Engineer: The target is a bacterial methylated-DNA--[protein]-cysteine S-methyltransferase.

Target sequence: MKDADTYLPYYYTWETVFGQFAILWSLFKGLPKVMRVIIPGPNRSTKKIIFSYFPQASANSCTAIDNVVDDIKSFLNGEEVKFSLDILYMEICSAFQQKVLKMERRIPKGSVSTYKRIAGRLNGPGGARAVGNALANNPFPIIIPCHRTIRSDGTIGGYGGGVKMKKALLEMEGVLFDNKGYLCKGRFFY

Starting minibinder: ELEFLKKFLKIYKKALKQAEEALEKGEPVKLTKEWEQIRVQLGLSPEQLREYLKDPEKVKEIIERLKLLIKVTEKKIKEKEAQ

Predicted structure:
Amino acid sequence: MKDADTYLPYYYTWETVFGQFAILWSLFKGLPKVMRVIIPGPNRSTKKIIFSYFPQASANSCTAIDNVVDDIKSFLNGEEVKFSLDILYMEICSAFQQKVLKMERRIPKGSVSTYKRIAGRLNGPGGARAVGNALANNPFPIIIPCHRTIRSDGTIGGYGGGVKMKKALLEMEGVLFDNKGYLCKGRFFY
Amino acid sequence: ELEFLKKFLKIYKKALKQAEEALEKGEPVKLTKEWEQIRVQLGLSPEQLREYLKDPEKVKEIIERLKLLIKVTEKKIKEKEAQ
């Protein structure tokens, strides 16, 4: 397998207002590819999460990865950022998950969708529950904005970085929830 | 870190032995939960893992990858235990 020269895992970490982020990445045929974006969450060490995925990973970066990190930083500062999917190793995802992630990517800033609405568009097995599972296991949060999918009853739903972070991201995008946790401002996409 | 390294080393070695034995016998590699645990480290989707384990040429590629993962993992364990 030519992978001996193309697939050793690396990580790069940086600090944000939400805590420590990381990118897990590797070279595939000489090209850098993002394997996972790690966002901070309650009671979670970013380094422990890195090593739970790739215990042999070494700290490293390159220009292409630095550019992705800079784009994520700009996104977290509230700037409009268009992320390329070319840098993502989407091949790691199942075919169904790839379909869900590609639909999720299309949800614009200021809009949300629901697990049910996405499931209806895919006509796939498992319905809203399967979509929810696919988004919960999204390897590329922020780049593929899984925070923009909520429950059909208007409640925010879960997020890998916790509900507080999901709400903060949505509020930064102009999507608001009331004191009872129900969507009160935002457009539905799909 | 060291806990994860030792855990995955055991899985890589078991997977390597299974793959080498299956290839020698001319049989497909049986898909087990151990293979699913290392799928990501092999860079494979669930569908690819299932297909590759049936294909002797792809199994040879997986064997080469597992040998590299074992080598890198053993080196990292040795480094951590020396600290």

Analyst: All structures and binding effects here are computed predictions, not measurements.

Engineer: The starting design is our template. Its E61 and E64, in helix 4, make no steady target contact. Is E61P with E64R a stronger binder, a weaker one, or no change?

Analyst: No change is predicted, so the template stays. Neither new residue engages the target, which probably explains why even a proline and a charge reversal are tolerated.

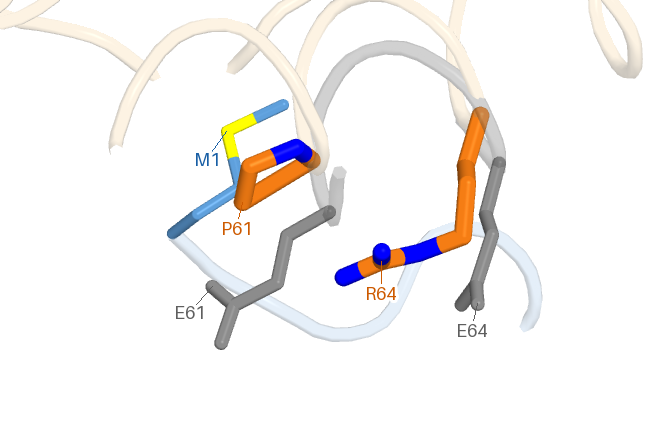
Binder mutations E61P and E64R with target M1, showing old side chains in gray, new ones in orange and the target's residues in blue. These views use one predicted model apiece and draw its polar contacts as dashes; some don't hold up in repeat predictions, and the text doesn't count them.

Engineer: Binder E1 rests on target F51, while Q41 in helix 2 touches target F54 and hydrogen-bonds to the Y53 backbone. Give me a call on E1L with Q41I: keep, cut, or indifferent?

Analyst: Cut; predicted binding worsens sharply. L1 touches target F51 and P55, and I41 touches P9, F54 and Q56, but the Y53 bond is gone. Binder V72 and K76 also lose target Q56 and S58, respectively. Removing the glutamine amide may hurt, though the mutations aren't separated.

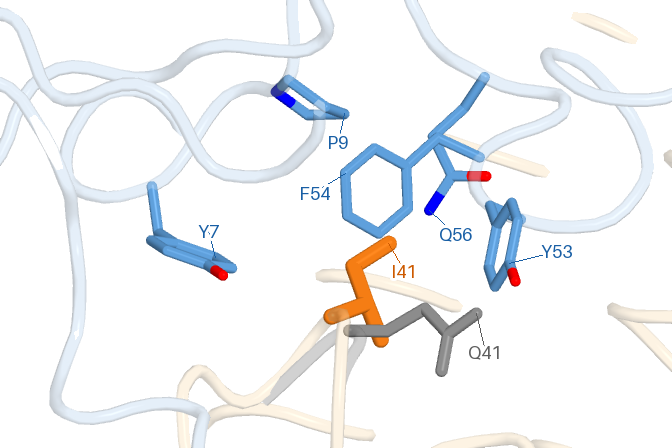
Binder Q41I with target P9, Y53, F54 and Q56.

Engineer: Binder E47, in helix 3, lies against target S94 and hydrogen-bonds to the A95 backbone. Is E47H tighter or looser than the template?

Analyst: Much looser, by prediction. The variant can't be placed reliably on the target, so its contacts are unknown. Histidine may be a poor substitute for a carboxylate accepting a backbone hydrogen bond.

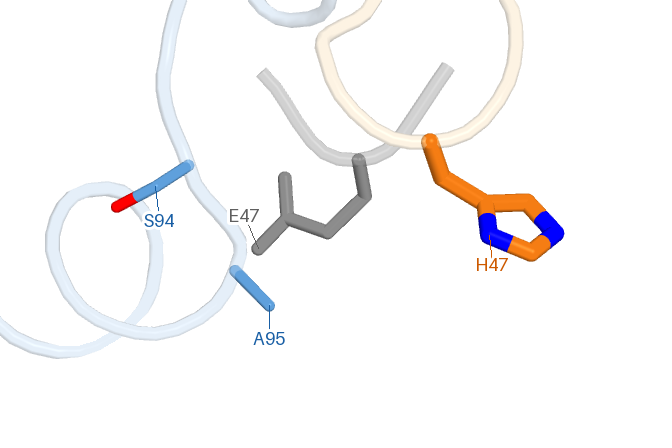
Binder E47H with target S94 and A95.

Engineer: E47T replaces that same glutamate, and comes with E61Y at a binder position without steady contact. Is this variant affinity-enhancing, affinity-reducing, or neutral?

Analyst: It is modelled as affinity-reducing. Neither new residue holds on to the target, although binder T73 gains a hydrogen bond to target Q56. Threonine is probably too short to reach target A95.

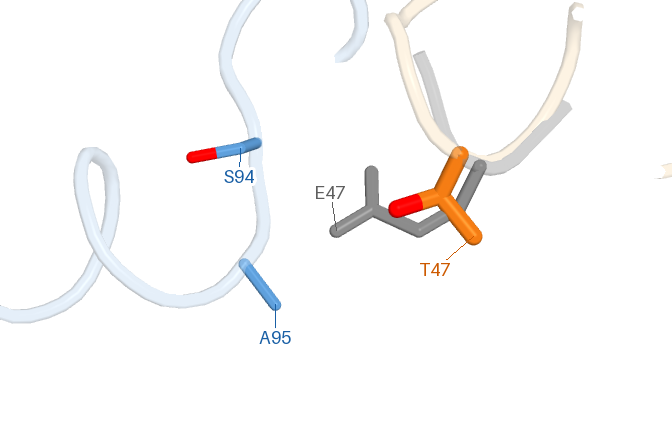
Binder E47T with target S94 and A95.

Engineer: Should I expect a boost from E47F, which puts an aromatic ring where the glutamate meets target S94 and A95?

Analyst: No, expect a steep decline. No dependable bound arrangement emerges. Phenylalanine's side chain can't make the glutamate's hydrogen bond, again suggesting that this site needs an acceptor with the right reach.

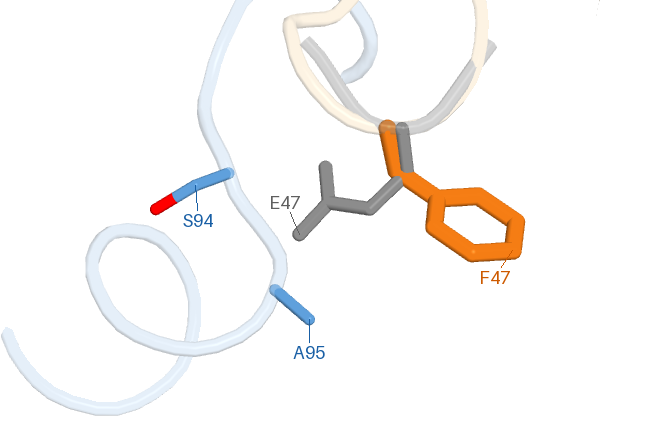
Binder E47F with target S94 and A95.

Engineer: Binder Q48, in helix 3, grazes target E91. K76, in helix 4, touches target Q56 and hydrogen-bonds to S58 and the A57 backbone. Is Q48N with K76Y a downgrade?

Analyst: No, essentially a lateral move in predicted binding, and it isn't adopted. N48 has no lasting contact, and Y76 keeps target Q56 without the lysine's hydrogen bonds. Binder T73 gains a bond to Q56, so the losses may be offset or simply minor.

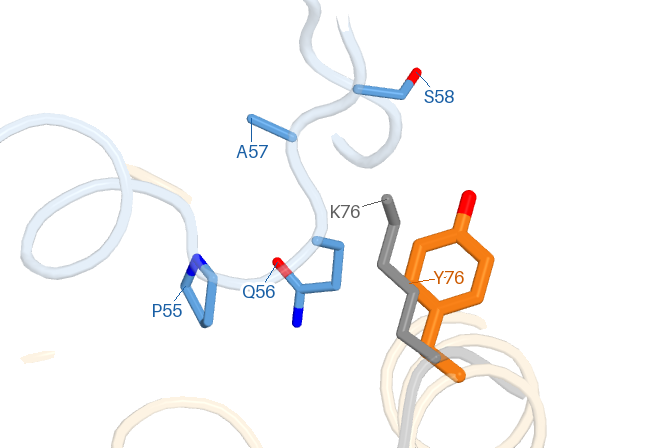
Binder K76Y with target Q56, A57 and S58.

Engineer: Binder S45, in the loop before helix 3, only brushes target E91, I92 and C93. Where does S45T belong: stronger, weaker, or unchanged?

Analyst: Far weaker in the prediction, with no trustworthy placement on the target. Serine's faint contacts don't explain that. Perhaps threonine's extra methyl crowds the interface or disturbs the turn into the helix.

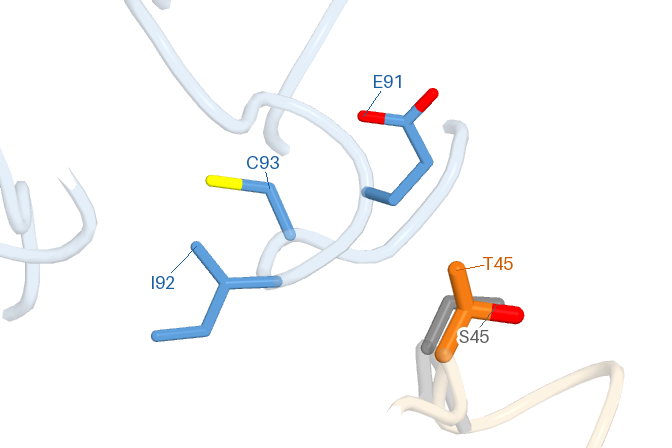
Binder S45T with target E91, I92 and C93.

Engineer: Q41Y replaces the binder glutamine that bonds to the target's Y53 backbone and touches F54. Keep, cut, or indifferent?

Analyst: Cut; computed binding worsens. Tyrosine lies against target Y7, P9 and F54, and binder S45 gains a backbone-to-backbone hydrogen bond with target E91. Apparently these don't repay the lost bond to Y53.

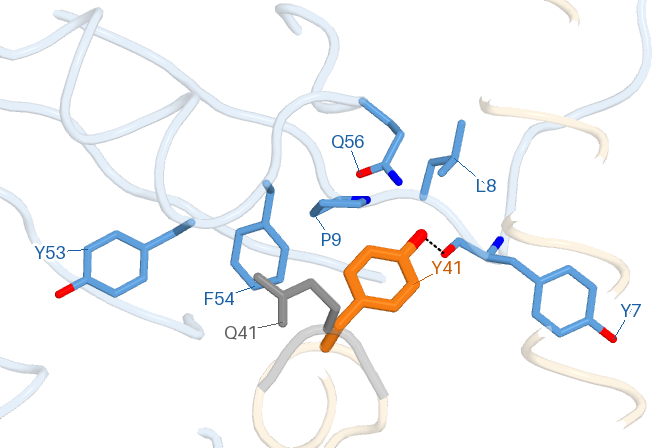
Binder Q41Y with target Y7, P9, Y53 and F54.

Engineer: Binder loop residue L44 skims target E91 and I92, and I62 in helix 4 has no steady partner on the target. Is L44I with I62T tighter or looser?

Analyst: Neither; predicted affinity about matches the template, which we retain. I44 skims the same residues, T62 stays unengaged, and binder T73 gains a hydrogen bond to target Q56. Both mutated positions seem peripheral in this template.

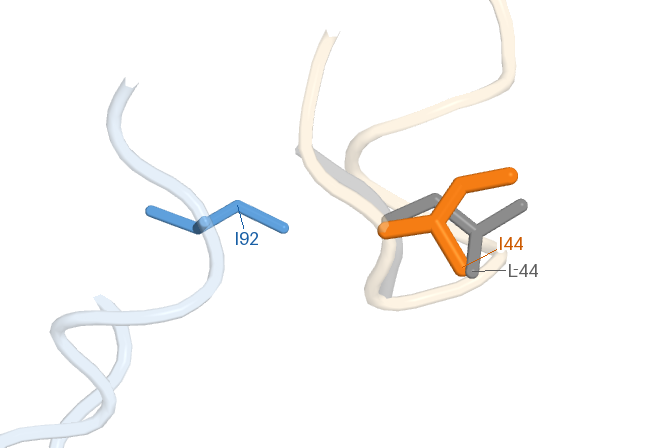
Binder L44I with target I92.

Engineer: Binder L68, in helix 4, sits against target A4 and L8. How would you classify L68E combined with Q41P, at the glutamine that meets target Y53 and F54?

Analyst: As reducing predicted affinity. P41 keeps target F54 but loses the Y53 bond, and E68 only grazes target L8. Proline may strain helix 2, and glutamate may suit those nonpolar neighbours poorly; either could be responsible.

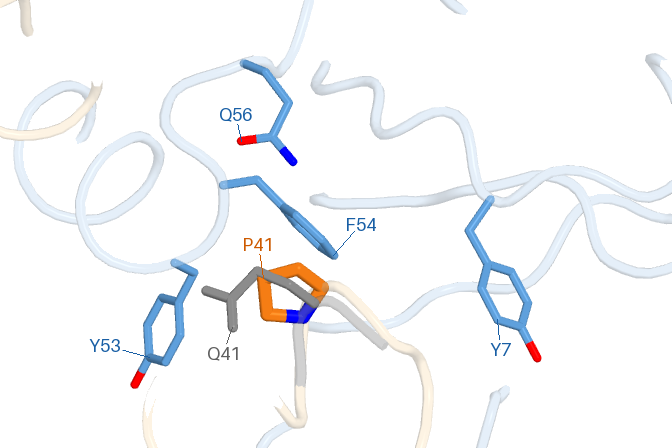
Binder Q41P with target Y53 and F54.

Engineer: Binder F8, in helix 1, leans on target P55. Should F8L boost binding?

Analyst: No, expect a large drop. Leucine still touches P55, and binder R65 gains a hydrogen bond to target Y7, but binder F4 loses target K48, F51 and S52. The larger ring at position 8 may position helix 1 so that F4 can engage.

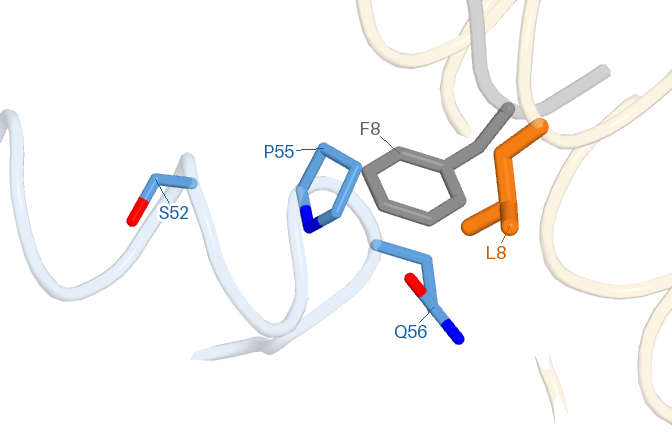
Binder F8L with target S52, P55 and Q56.

Engineer: Would Q41F, putting phenylalanine where the binder's glutamine meets target Y53 and F54, count as a downgrade?

Analyst: Yes, a predicted downgrade. The ring contacts target F54, P55 and Q56 but can't bond to Y53. Binder V40 also loses target I92, and binder V72 loses Q56. Every replacement so far drops the Y53 bond, suggesting that nonpolar contact can't stand in for it.

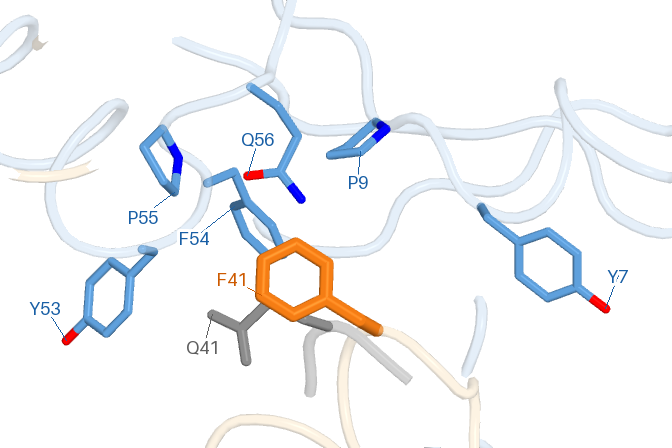
Binder Q41F with target Y53, F54, P55 and Q56.

Engineer: The binder's N-terminal E1 touches target F51, and R65 in helix 4 touches target Y7. Sort E1Q with R65H: stronger, weaker, or no change?

Analyst: Stronger, as computed, and this variant becomes the template. Q1 keeps F51 and adds a hydrogen bond to the target's P55 backbone, plausibly because an amide can donate where a carboxylate can't. H65 stays against Y7, and binder T73 bonds to target Q56. This variant alone can't divide the credit.

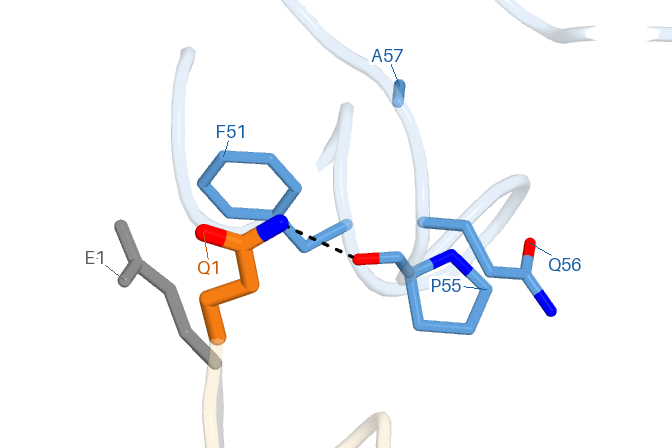
Binder E1Q with target F51 and P55.

Engineer: In this template, binder L68 has only a glancing contact with target K2. What's your call on L68K?

Analyst: Keep; predicted binding improves, making this the new template. Lysine settles against target Y7. Binder L44 and I62 now reach target M1, and the binder's Q41 backbone bonds to target T6. A long, positively charged side chain can suit an aromatic ring, and may help seat the target's N-terminal loop.

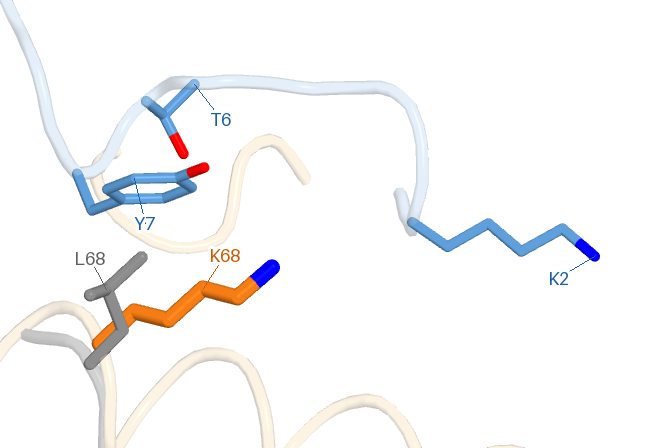
Binder L68K with target K2, T6 and Y7.

Engineer: With binder I62 on target M1 and binder K68 on target Y7, is I62V with K68F tighter or looser?

Analyst: Looser, as modelled. F68 touches target D3, A4 and Y7, and binder K76 gains a bond to the target's Q56 backbone. However, binder V62 and L44 let go of M1, while Q41 and H65 lose their bonds to target T6. Either mutation might unsettle that loop.

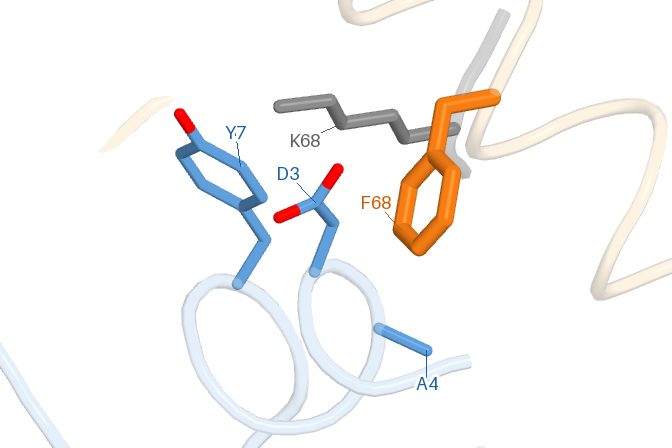
Binder K68F with target D3, A4 and Y7.

Engineer: Binder H65 now contacts target M1 and Y7 and hydrogen-bonds to T6. Is the reversion H65R affinity-enhancing, affinity-reducing, or neutral?

Analyst: Affinity-reducing, by prediction. Arginine trades those contacts for a hydrogen bond to the target's A4 backbone. This isolates a benefit of histidine in the current template, probably because its compact ring offers packing and hydrogen bonding together.

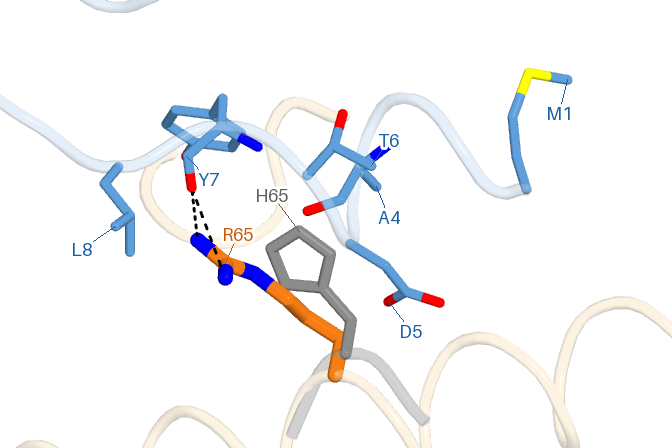
Binder H65R with target M1, A4, T6 and Y7.

Engineer: Binder S45 still lightly touches target E91, I92 and C93. Should I expect S45M to boost binding?

Analyst: No, expect a severe decline, with no credible bound structure. Both branched threonine and flexible methionine fare badly, so the site may need serine's small size or its effect on the loop's shape.

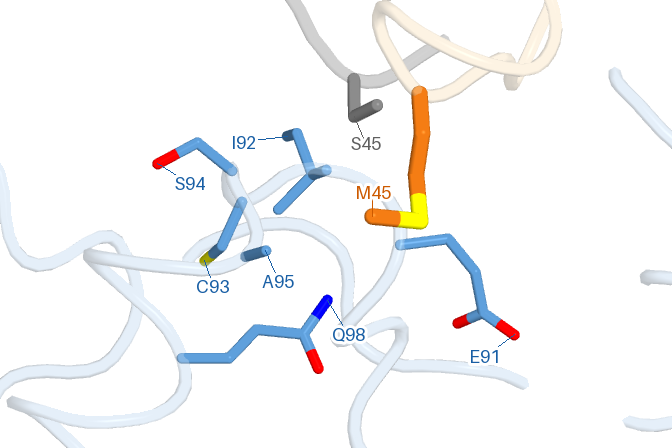
Binder S45M with target E91, I92, C93 and S94.

Engineer: Binder Y12, in helix 1, hydrogen-bonds to target Q56, and L42 in helix 2 brushes target M1 and T6. Is Y12M with L42A a downgrade?

Analyst: Yes, a large one in predicted binding. Neither new residue keeps a steady contact. Binder V40 loses target F54 and I92, and the Q41 backbone loses target T6. The smaller side chains may leave helix 2 less well supported, though their effects can't be separated.

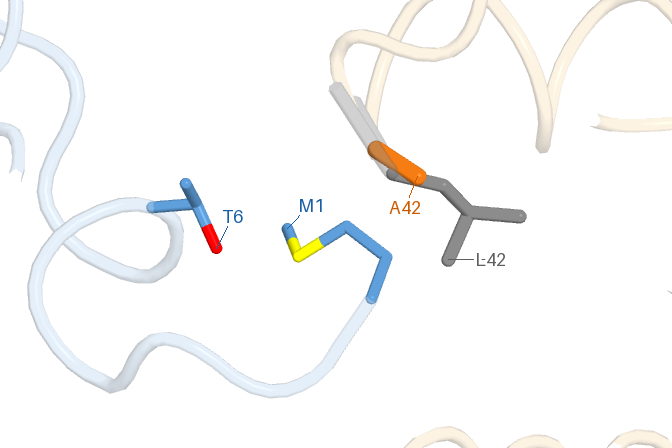
Binder L42A with target M1 and T6.

Engineer: Which design comes out best overall?

Analyst: The one carrying E1Q, R65H and L68K, which is predicted to bind far better than the start.

Final sequence: QLEFLKKFLKIYKKALKQAEEALEKGEPVKLTKEWEQIRVQLGLSPEQLREYLKDPEKVKEIIEHLKKLIKVTEKKIKEKEAQ

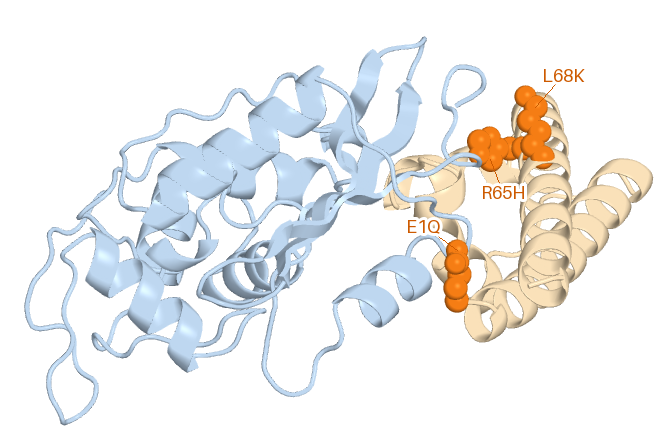
The final complex, with the target pale blue, the binder pale orange and the side chains from E1Q, R65H and L68K as orange spheres.

Engineer: What does this target want from a binder?

Analyst: The predictions favor nonpolar packing surrounded by well-placed polar groups. Binder F4, L5, F8 and V40 cover target F51, F54, P55 and I92, with phenylalanine preferred over leucine at 8. The target's exposed backbone takes hydrogen bonds from binder Q41 at Y53, E47 at A95 and R39 at I92, although R39 is untested.

Along the target's N-terminal loop, the predictions favor histidine at binder position 65 and lysine at 68, with L44 and I62 against target M1. Binder Q1, Y12 and L42 look worth retaining, though that evidence comes from paired mutations.

They argue against enlarging binder S45, replacing E47, or trading Q41's amide for nonpolar or aromatic bulk, even when that brings new contacts. Binder positions 48, 61, 64 and 76 appear more forgiving.